Side-chain swaps in a minibinder against the phosphocarrier protein HPr

The most distinctive residue at this site on bacterial HPr is the histidine that carries its phosphoryl group.

Target sequence: MHQRTVAVGSRSGLHARPASLFVKAATQQPVKVTIGRDGESAVDARSLLSVLALGALHGESVVLTAEGDGAEAAVEELATLLLRDLDATP

The 64-residue starting binder: SDEETVEEFVRLFRKQLPKRSKEERKILIERSLPSFDEFVKDGLITKQLYDMLRERVKKIKAEQ

Computed backbone of the complex, before any changes:
């Protein structure tokens, strides 16, 4: 199991384009990654509507968790993406 | 089914709202509608799913 806590860097939070970009990256990972707000139930990072429903706002901490081969790389790649301000990315 | 997808979204969305401030609830509701607009425009959800989600969020907004 690999677990990482990061703050959401996107100004709009995990909504609209930042949410869709995150979910796309999650579907490209070799393992399932879950995402949840700190202290709350996690959802499947590959589910667009579940990620949107999570409603993480800019600056809020979220926890990424994965297990199995490639879990560390998957979590670290998604954490790096979350730390970026995806509203500013073309 | 679309119905199951909408109910899961509503369940998750409603679950977080009591833990949010009044201002945060307003922001979350206001941002979900443009997100649905973008998702249907980009082909990520169907128009049918969009219509159902939009109706349910408007209902949640009225409850606040």
């Amino acid at each position: 199991m690999h677990q990482r806590t990061v703050a959401v860097g996107s100004r709009s939070g995990l909504h609209a384009r930042p949410a869709s970009l995150f979910v796309k990256a999650a579907t490209q990972q070799p393992v399932k990654v879950t995402i949840g707000r700190d202290g709350e139930s996690a959802v499947d990072a590959r589910s667009l509507l579940s990620v949107l429903a999570l409603g993480a706002l800019h600056g809020e901490s979220v926890v990424l968790t994965a297990e199995g081969d490639g879990a560390e790389a998957a979590v670290e790649e998604l954490a790096t993406l979350l730390l970026r301000d995806l509203d500013a990315t073309p | 089914s679309d119905e199951e997808t909408v109910e899961e979204f509503v369940r998750l969305f409603r679950k977080q709202l009591p833990k949010r401030s009044k201002e945060e609830r307003k922001i979350l509701i206001e941002r979900s509608l443009p997100s649905f607009d973008e998702f249907v425009k980009d082909g990520l959800i169907t128009k049918q799913l969009y219509d159902m989600l939009r109706e349910r969020v408007k209902k949640i907004k009225a409850e606040q």

Every structure and outcome here reflects a computed view of the interface, not a lab measurement.

That histidine, His15, lay near a hydrophobic target patch formed by Leu48, Leu49, Leu52 and Ala53. The starting binder covered the patch mainly with Phe9, Leu12 and Phe13 from helix 1 and Phe36 and Phe39 from helix 2. Each variant was built on the best design so far, and its swaps were kept only if the prediction improved.

1. K15R+R20H+F39R is worth a look, because it severely impaired predicted binding. Binder Lys15 had grazed target Ser41, loop residue Arg20 had formed a salt bridge with target Glu60, and Phe39 had covered target Ala16, Leu48 and Leu49. The variant could not be placed reliably, so its contacts are unknown. A lost salt bridge and a charge on the hydrophobic patch are both plausible causes.

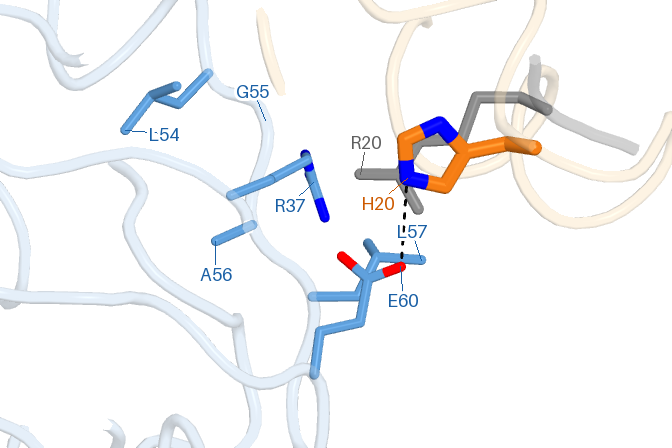
R20H near target Arg37, Gly55, Leu57 and Glu60, with the old side chain gray, the new one orange and target residues blue. Each close-up shows one of several predicted models, with close polar atoms joined by dashes; only those that persist from model to model count as bonds in the text.

2. Modeling suggested that, upon L12F+Q16A+F36E, the binder lost much of its affinity. Leu12 had rested against target Val43, Ser50 and Ala53, Gln16 had hydrogen-bonded to the target backbone, and Phe36 had met target Leu52. Again no trustworthy pose emerged. Crowding, lost hydrogen bonds or a carboxylate beside a leucine could each have contributed.

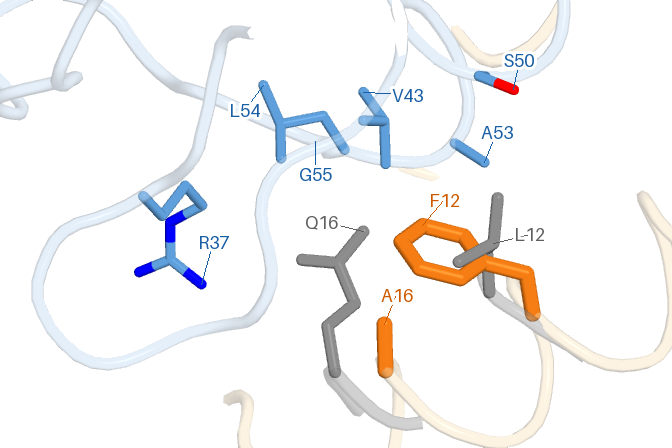
L12F+Q16A near target Val43, Ser50, Ala53 and Leu54.

3. For L28F+E38D, the computed call was much weaker binding than the starting design's. In helix 2, Leu28 had lain against target Gly55 and Leu57, whereas the phenylalanine traded Leu57 for Ala53. The shorter Asp38 kept target Ala16 but lost Arg17. Binder Gln16 also gave up its bonds to the target backbone, suggesting a wider disturbance.

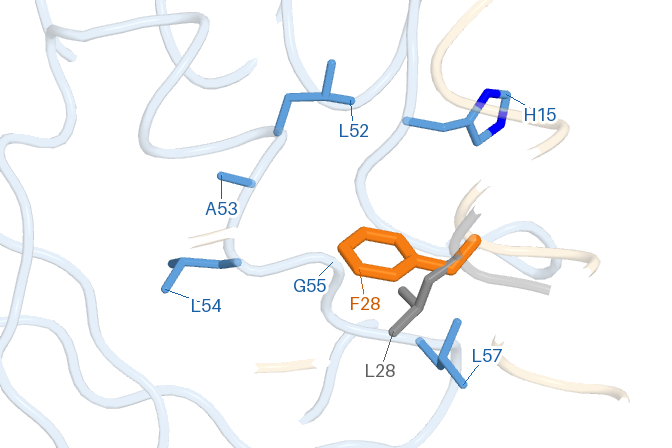
L28F near target Ala53, Gly55 and Leu57.

4. Versus the starting design, F9R+E38V was predicted to be by far the weaker binder. Phe9 had spanned target Leu49, Leu52 and Ala53, but arginine retained only Ala53. Val38, like aspartate before it, lost target Arg17. Replacing a ring that covered leucines with a charged group was probably costly, though neither swap was tried alone.

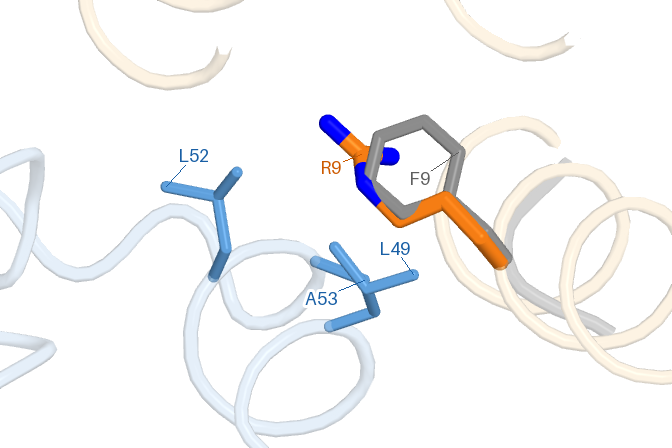
F9R near target Leu49, Leu52 and Ala53.

5. R31K+E38M deserves attention, because it improved predicted binding. In helix 2, Lys31 stayed against target Ser12 and His15, lost the arginine's hydrogen bond to the Ser12 backbone, and picked up target Leu57 as binder Arg20 and Glu24 left it. Met38 kept target Ala16 and Arg17, where a long nonpolar chain may suit the methyl group and the arginine's aliphatic stem. Both swaps were carried forward.

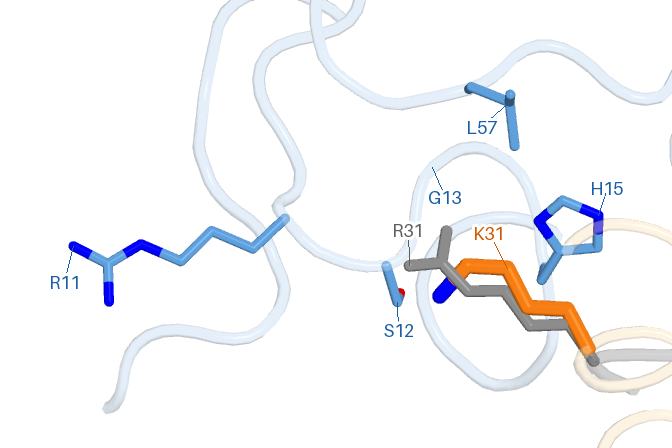
R31K near target Ser12, His15 and Leu57.

6. With F9M+F39M, modeling indicated a large loss of affinity. Met9 only brushed target Leu49, and Met39 held target Leu48 while losing Ala16 and Leu49. Methionine is hydrophobic too, so the patch seems to need more than that, perhaps the broad, rigid face of a ring.

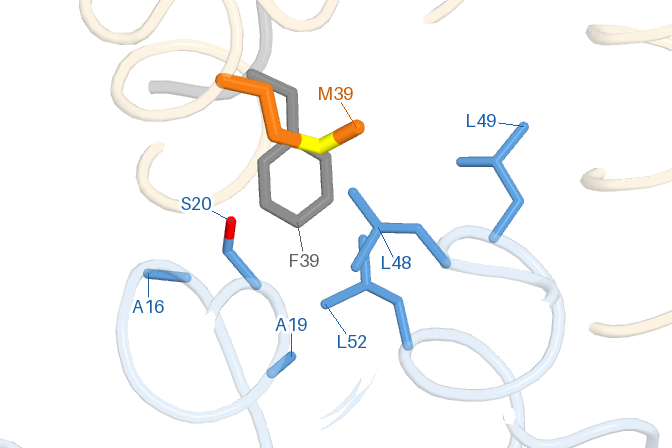
F39M near target Ala16, Leu48, Leu49 and Leu52.

7. The call for T5A+M38F+Y50H was essentially unchanged predicted binding, so nothing was kept. Phe38 met target Ala16 and Arg17 just as methionine had, while binder Phe39 shifted from target Leu49 to Leu52. Binder position 5 only skimmed the target either way, and position 50, in helix 3, made no lasting contact.

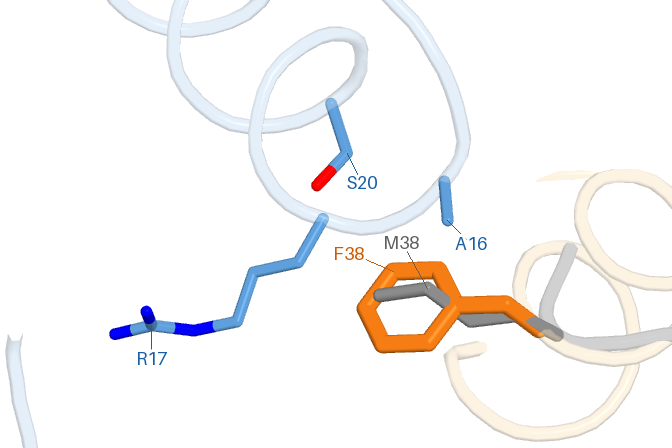
M38F near target Ala16, Arg17 and Ser20.

8. Against the best design so far, F13V+I27W+L28D was expected to bind far more weakly. Val13 still reached target Ala53, and Trp27 in helix 2 spread over target Ser12, His15 and Leu57, where isoleucine had only grazed Leu57. Asp28 hydrogen-bonded to target His15 but abandoned Gly55 and Leu57. The new contacts may not have repaid the cost of putting a charge in a leucine's place.

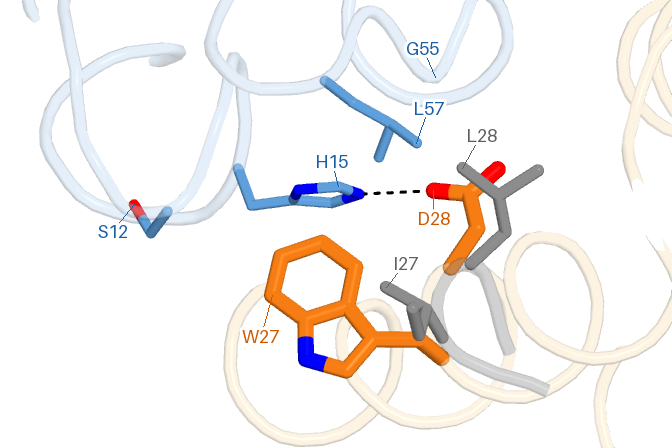
I27W+L28D near target Ser12, His15, Gly55 and Leu57.

9. S35D+F36Y+F39N is worth examining, because it sharply reduced modeled binding. Ser35 in helix 2 had hydrogen-bonded to the backbone of target Ala16 and nestled against Ala16 and Leu52, whereas aspartate made only glancing contacts. Tyr36 lost target Leu52, and Asn39 exchanged its hydrophobic contacts for a hydrogen bond to target Ser20. This face had probably become too polar for the patch.

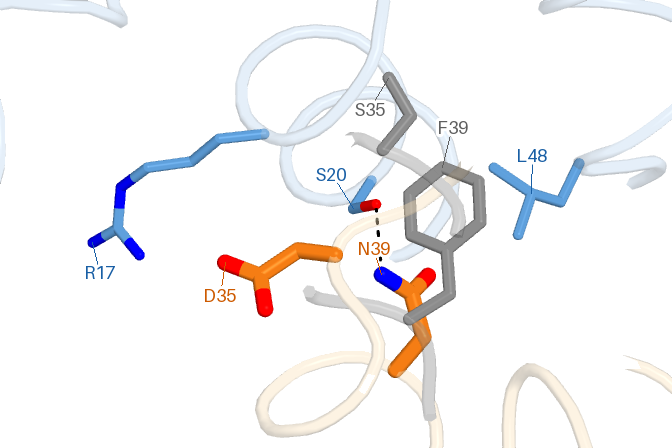
S35D+F39N near target Arg17, Ser20 and Leu48, with the old binder laid onto the new pose.

10. Modeling suggested that E24D+F39M cost the binder a great deal of affinity. Asp24 in helix 2 gained target Leu57 but stayed near the like charge of target Glu60. Met39 kept target Leu48 and Leu49 but lost Ala16, and binder Phe36 and Leu44 came off the patch. As in variant 6, losing the ring is a suspect, though it was not isolated.

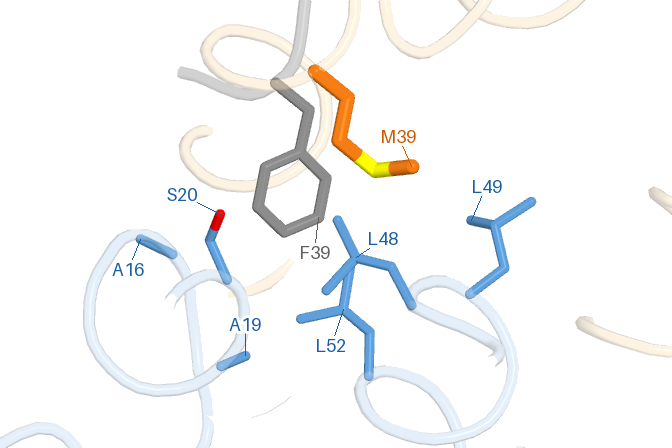
F39M beside target Ala16, Leu48, Leu49 and Leu52.

11. For K15A+M38F+Q48N, computed binding was about level with the best design so far, which stayed in place. Ala15 gave up the lysine's hydrogen bond to target Ser41, suggesting that this bond was worth little. Phe38 again sat on target Ala16 and Arg17, and binder position 48, in helix 3, had no stable contact before or after.

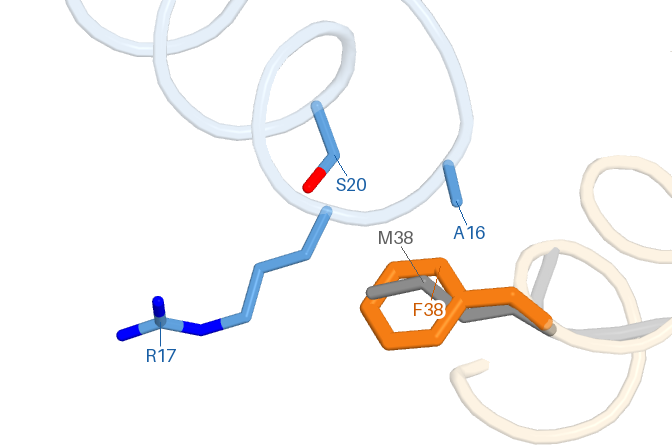
M38F beside target Ala16, Arg17 and Ser20.

12. Versus the best design so far, E8K+M38F+D42E was predicted to be the stronger binder, and all three swaps were kept. Phe38 retained target Ala16 and Arg17, and binder Phe39 added target Leu52, but both things had also happened in variants 7 and 11. That hints at a role for the other swaps. Yet Lys8 in helix 1 gained only a light touch on target Ser50, and binder position 42 still made no steady contact, so the contacts leave the gain unexplained.

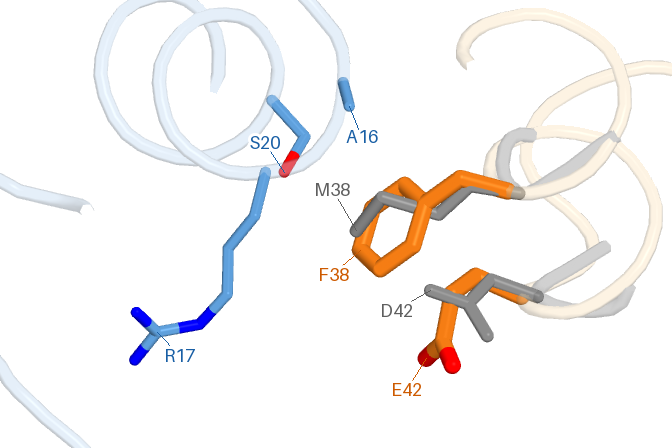
M38F+D42E with target Ala16, Arg17 and Ser20.

13. F13S+Q16M+I27A merits a look, because it impaired predicted binding. Ser13 hardly reached target Ala53, which the ring had covered, and Ala27 lost a faint contact with target Leu57. Met16 leaned on target Leu54, where glutamine had been only loosely engaged. Binder Lys19 also lost its salt bridge to target Glu40, and Phe39 left target Leu49 and Leu52, suggesting a generally looser fit.

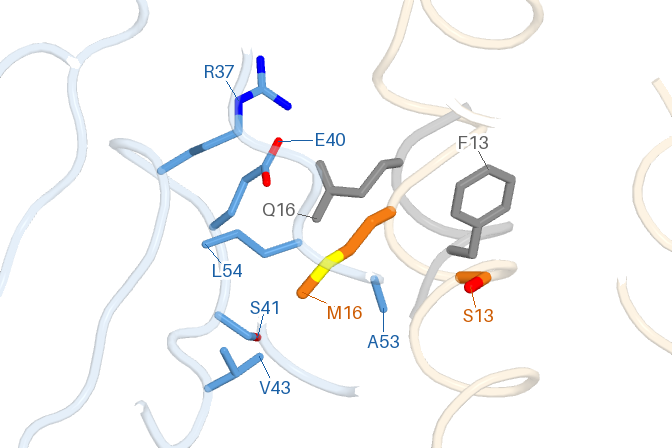
F13S+Q16M near target Arg37, Glu40, Ala53 and Leu54.

14. Upon S35Y+F38W, modeled affinity fell steeply. Trp38 kept the phenylalanine's partners, target Ala16 and Arg17. Tyr35 reached target His15 but lost Leu52 and the serine's bond to the Ala16 backbone. Binder Lys31 lost the bond it had by then formed to target Ser12, and Phe36 left target Leu52, as though the added bulk had displaced helix 2.

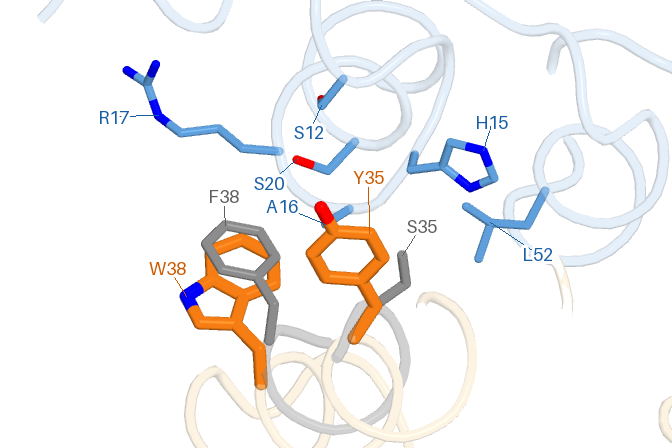
S35Y+F38W near target His15, Ala16, Arg17 and Leu52.

15. The prediction for Q16E+K31Q was weaker binding than the best design so far. Glu16 turned light contacts into a salt bridge with target Arg37, but also sat near target Glu40, where repulsion may have offset the benefit. Gln31 hydrogen-bonded to target His15 while losing Leu57 and the Ser12 backbone, possibly because it lacks lysine's reach.

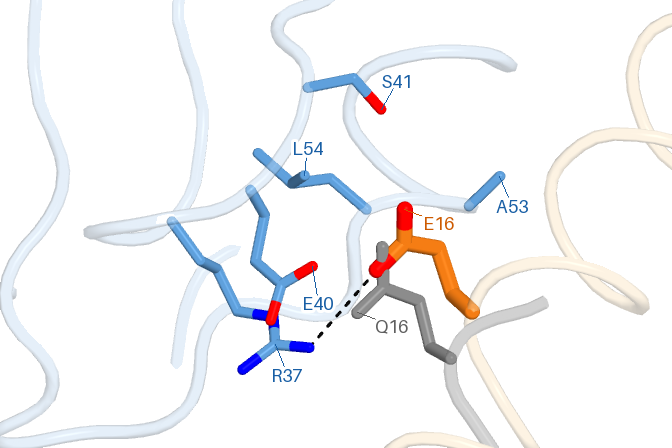
Q16E near target Arg37, Glu40, Ala53 and Leu54.

16. Compared with the best design so far, L12R+R20D+L28I was expected to bind much less well. Arg12 kept target Val43 and Ala53 but lost Ser50, and Ile28 kept target Leu57 but lost Gly55. Asp20 made neither the arginine's salt bridge to target Glu60 nor its bond to the Gly55 backbone. Reversing a charge that faced a glutamate plausibly added to the poorer packing.

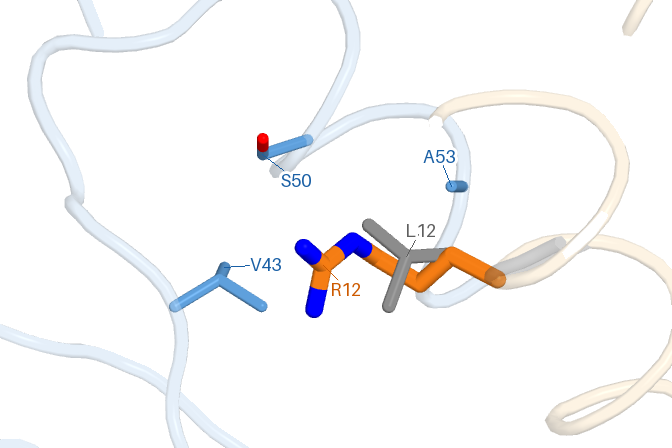
L12R near target Val43, Ser50 and Ala53.

17. E3R+S32A+E55K is worth a look, because it improved computed binding, and the swaps were carried forward. Ala32 in helix 2 just brushed target His15, where serine had made no steady contact, and binder positions 3 and 55 stayed out of the interface. The contacts do not explain the result. Alanine's helix preference or a more positive charge facing an acidic target might have helped.

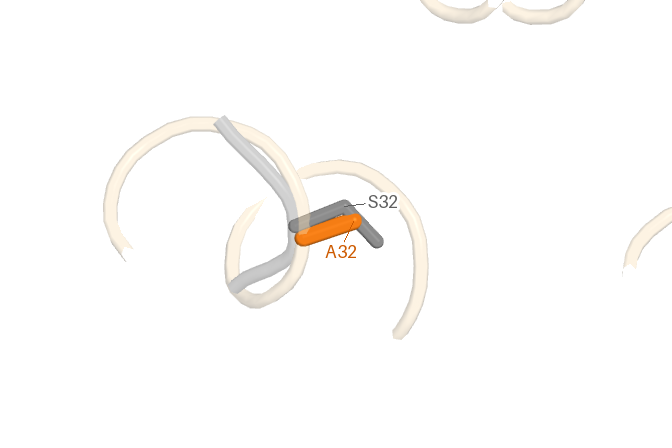
S32A, with no target residue near enough to be drawn.

18. Modeling suggested that, with L12M+S35W, the binder lost affinity by a wide margin. Met12 kept target Val43 and Ala53 but lost Ser50. Trp35 touched a broad surface, including target Leu14, His15, Ala19 and Val51, yet forfeited the bond to the Ala16 backbone. Binder Phe13 and Lys31 lost contacts too, so, as with tyrosine, bulk here may have unseated the rest of the interface.

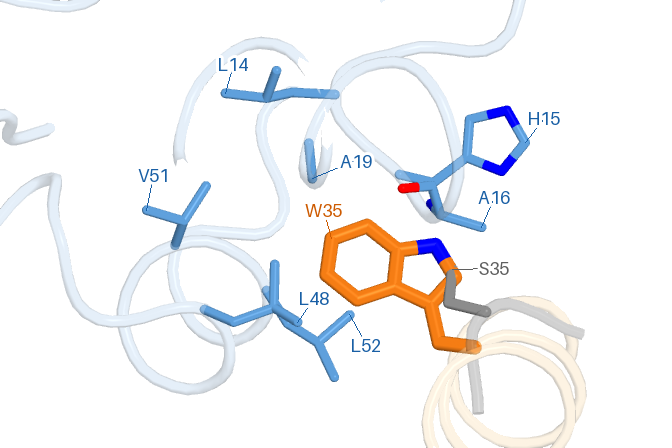
S35W near target Leu14, His15, Ala16, Ala19, Val51 and Leu52.

The best design overall was variant 17, which differed from the start by E3R+E8K+R31K+S32A+E38F+D42E+E55K. It was predicted to bind far better than the starting design, and its interface was modeled with confidence.

Final sequence: SDRETVEKFVRLFRKQLPKRSKEERKILIEKALPSFDFFVKEGLITKQLYDMLRKRVKKIKAEQ

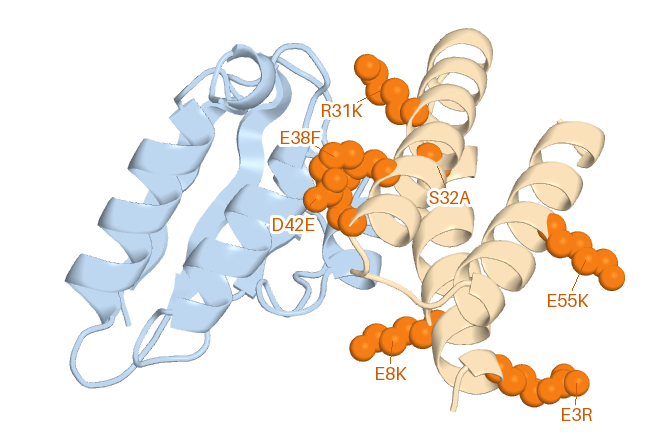
The whole final complex, with the target pale blue, the binder pale orange and side chains that differ from the start as orange spheres.

So what does HPr want from a binder? Swaps always came in groups, so preferences at single positions are inferences. The predictions favor aromatic cover for the target patch of Leu48, Leu49, Leu52 and Ala53, supplied by binder Phe9, Phe13, Phe36 and Phe39 and flanked by Leu12 and Leu28. Around target His15, they favor a small serine at binder position 35 to bond with the Ala16 backbone, lysine at 31, and methionine or phenylalanine at 38 to reach target Arg17. At the polar edge, the favored designs kept binder Gln16 near the target backbone, with Lys19 and Arg20 facing target Glu40 and Glu60. Added positive charge outside the main interface accompanied gains, for reasons the contacts did not reveal.

The predictions argue against charged or polar groups on the hydrophobic face, methionine in place of the rings at binder positions 9 and 39, short side chains at 38, bulk or charge at 35, and removing Arg20. New contacts were a poor bargain when they came at the expense of that packing and those backbone hydrogen bonds.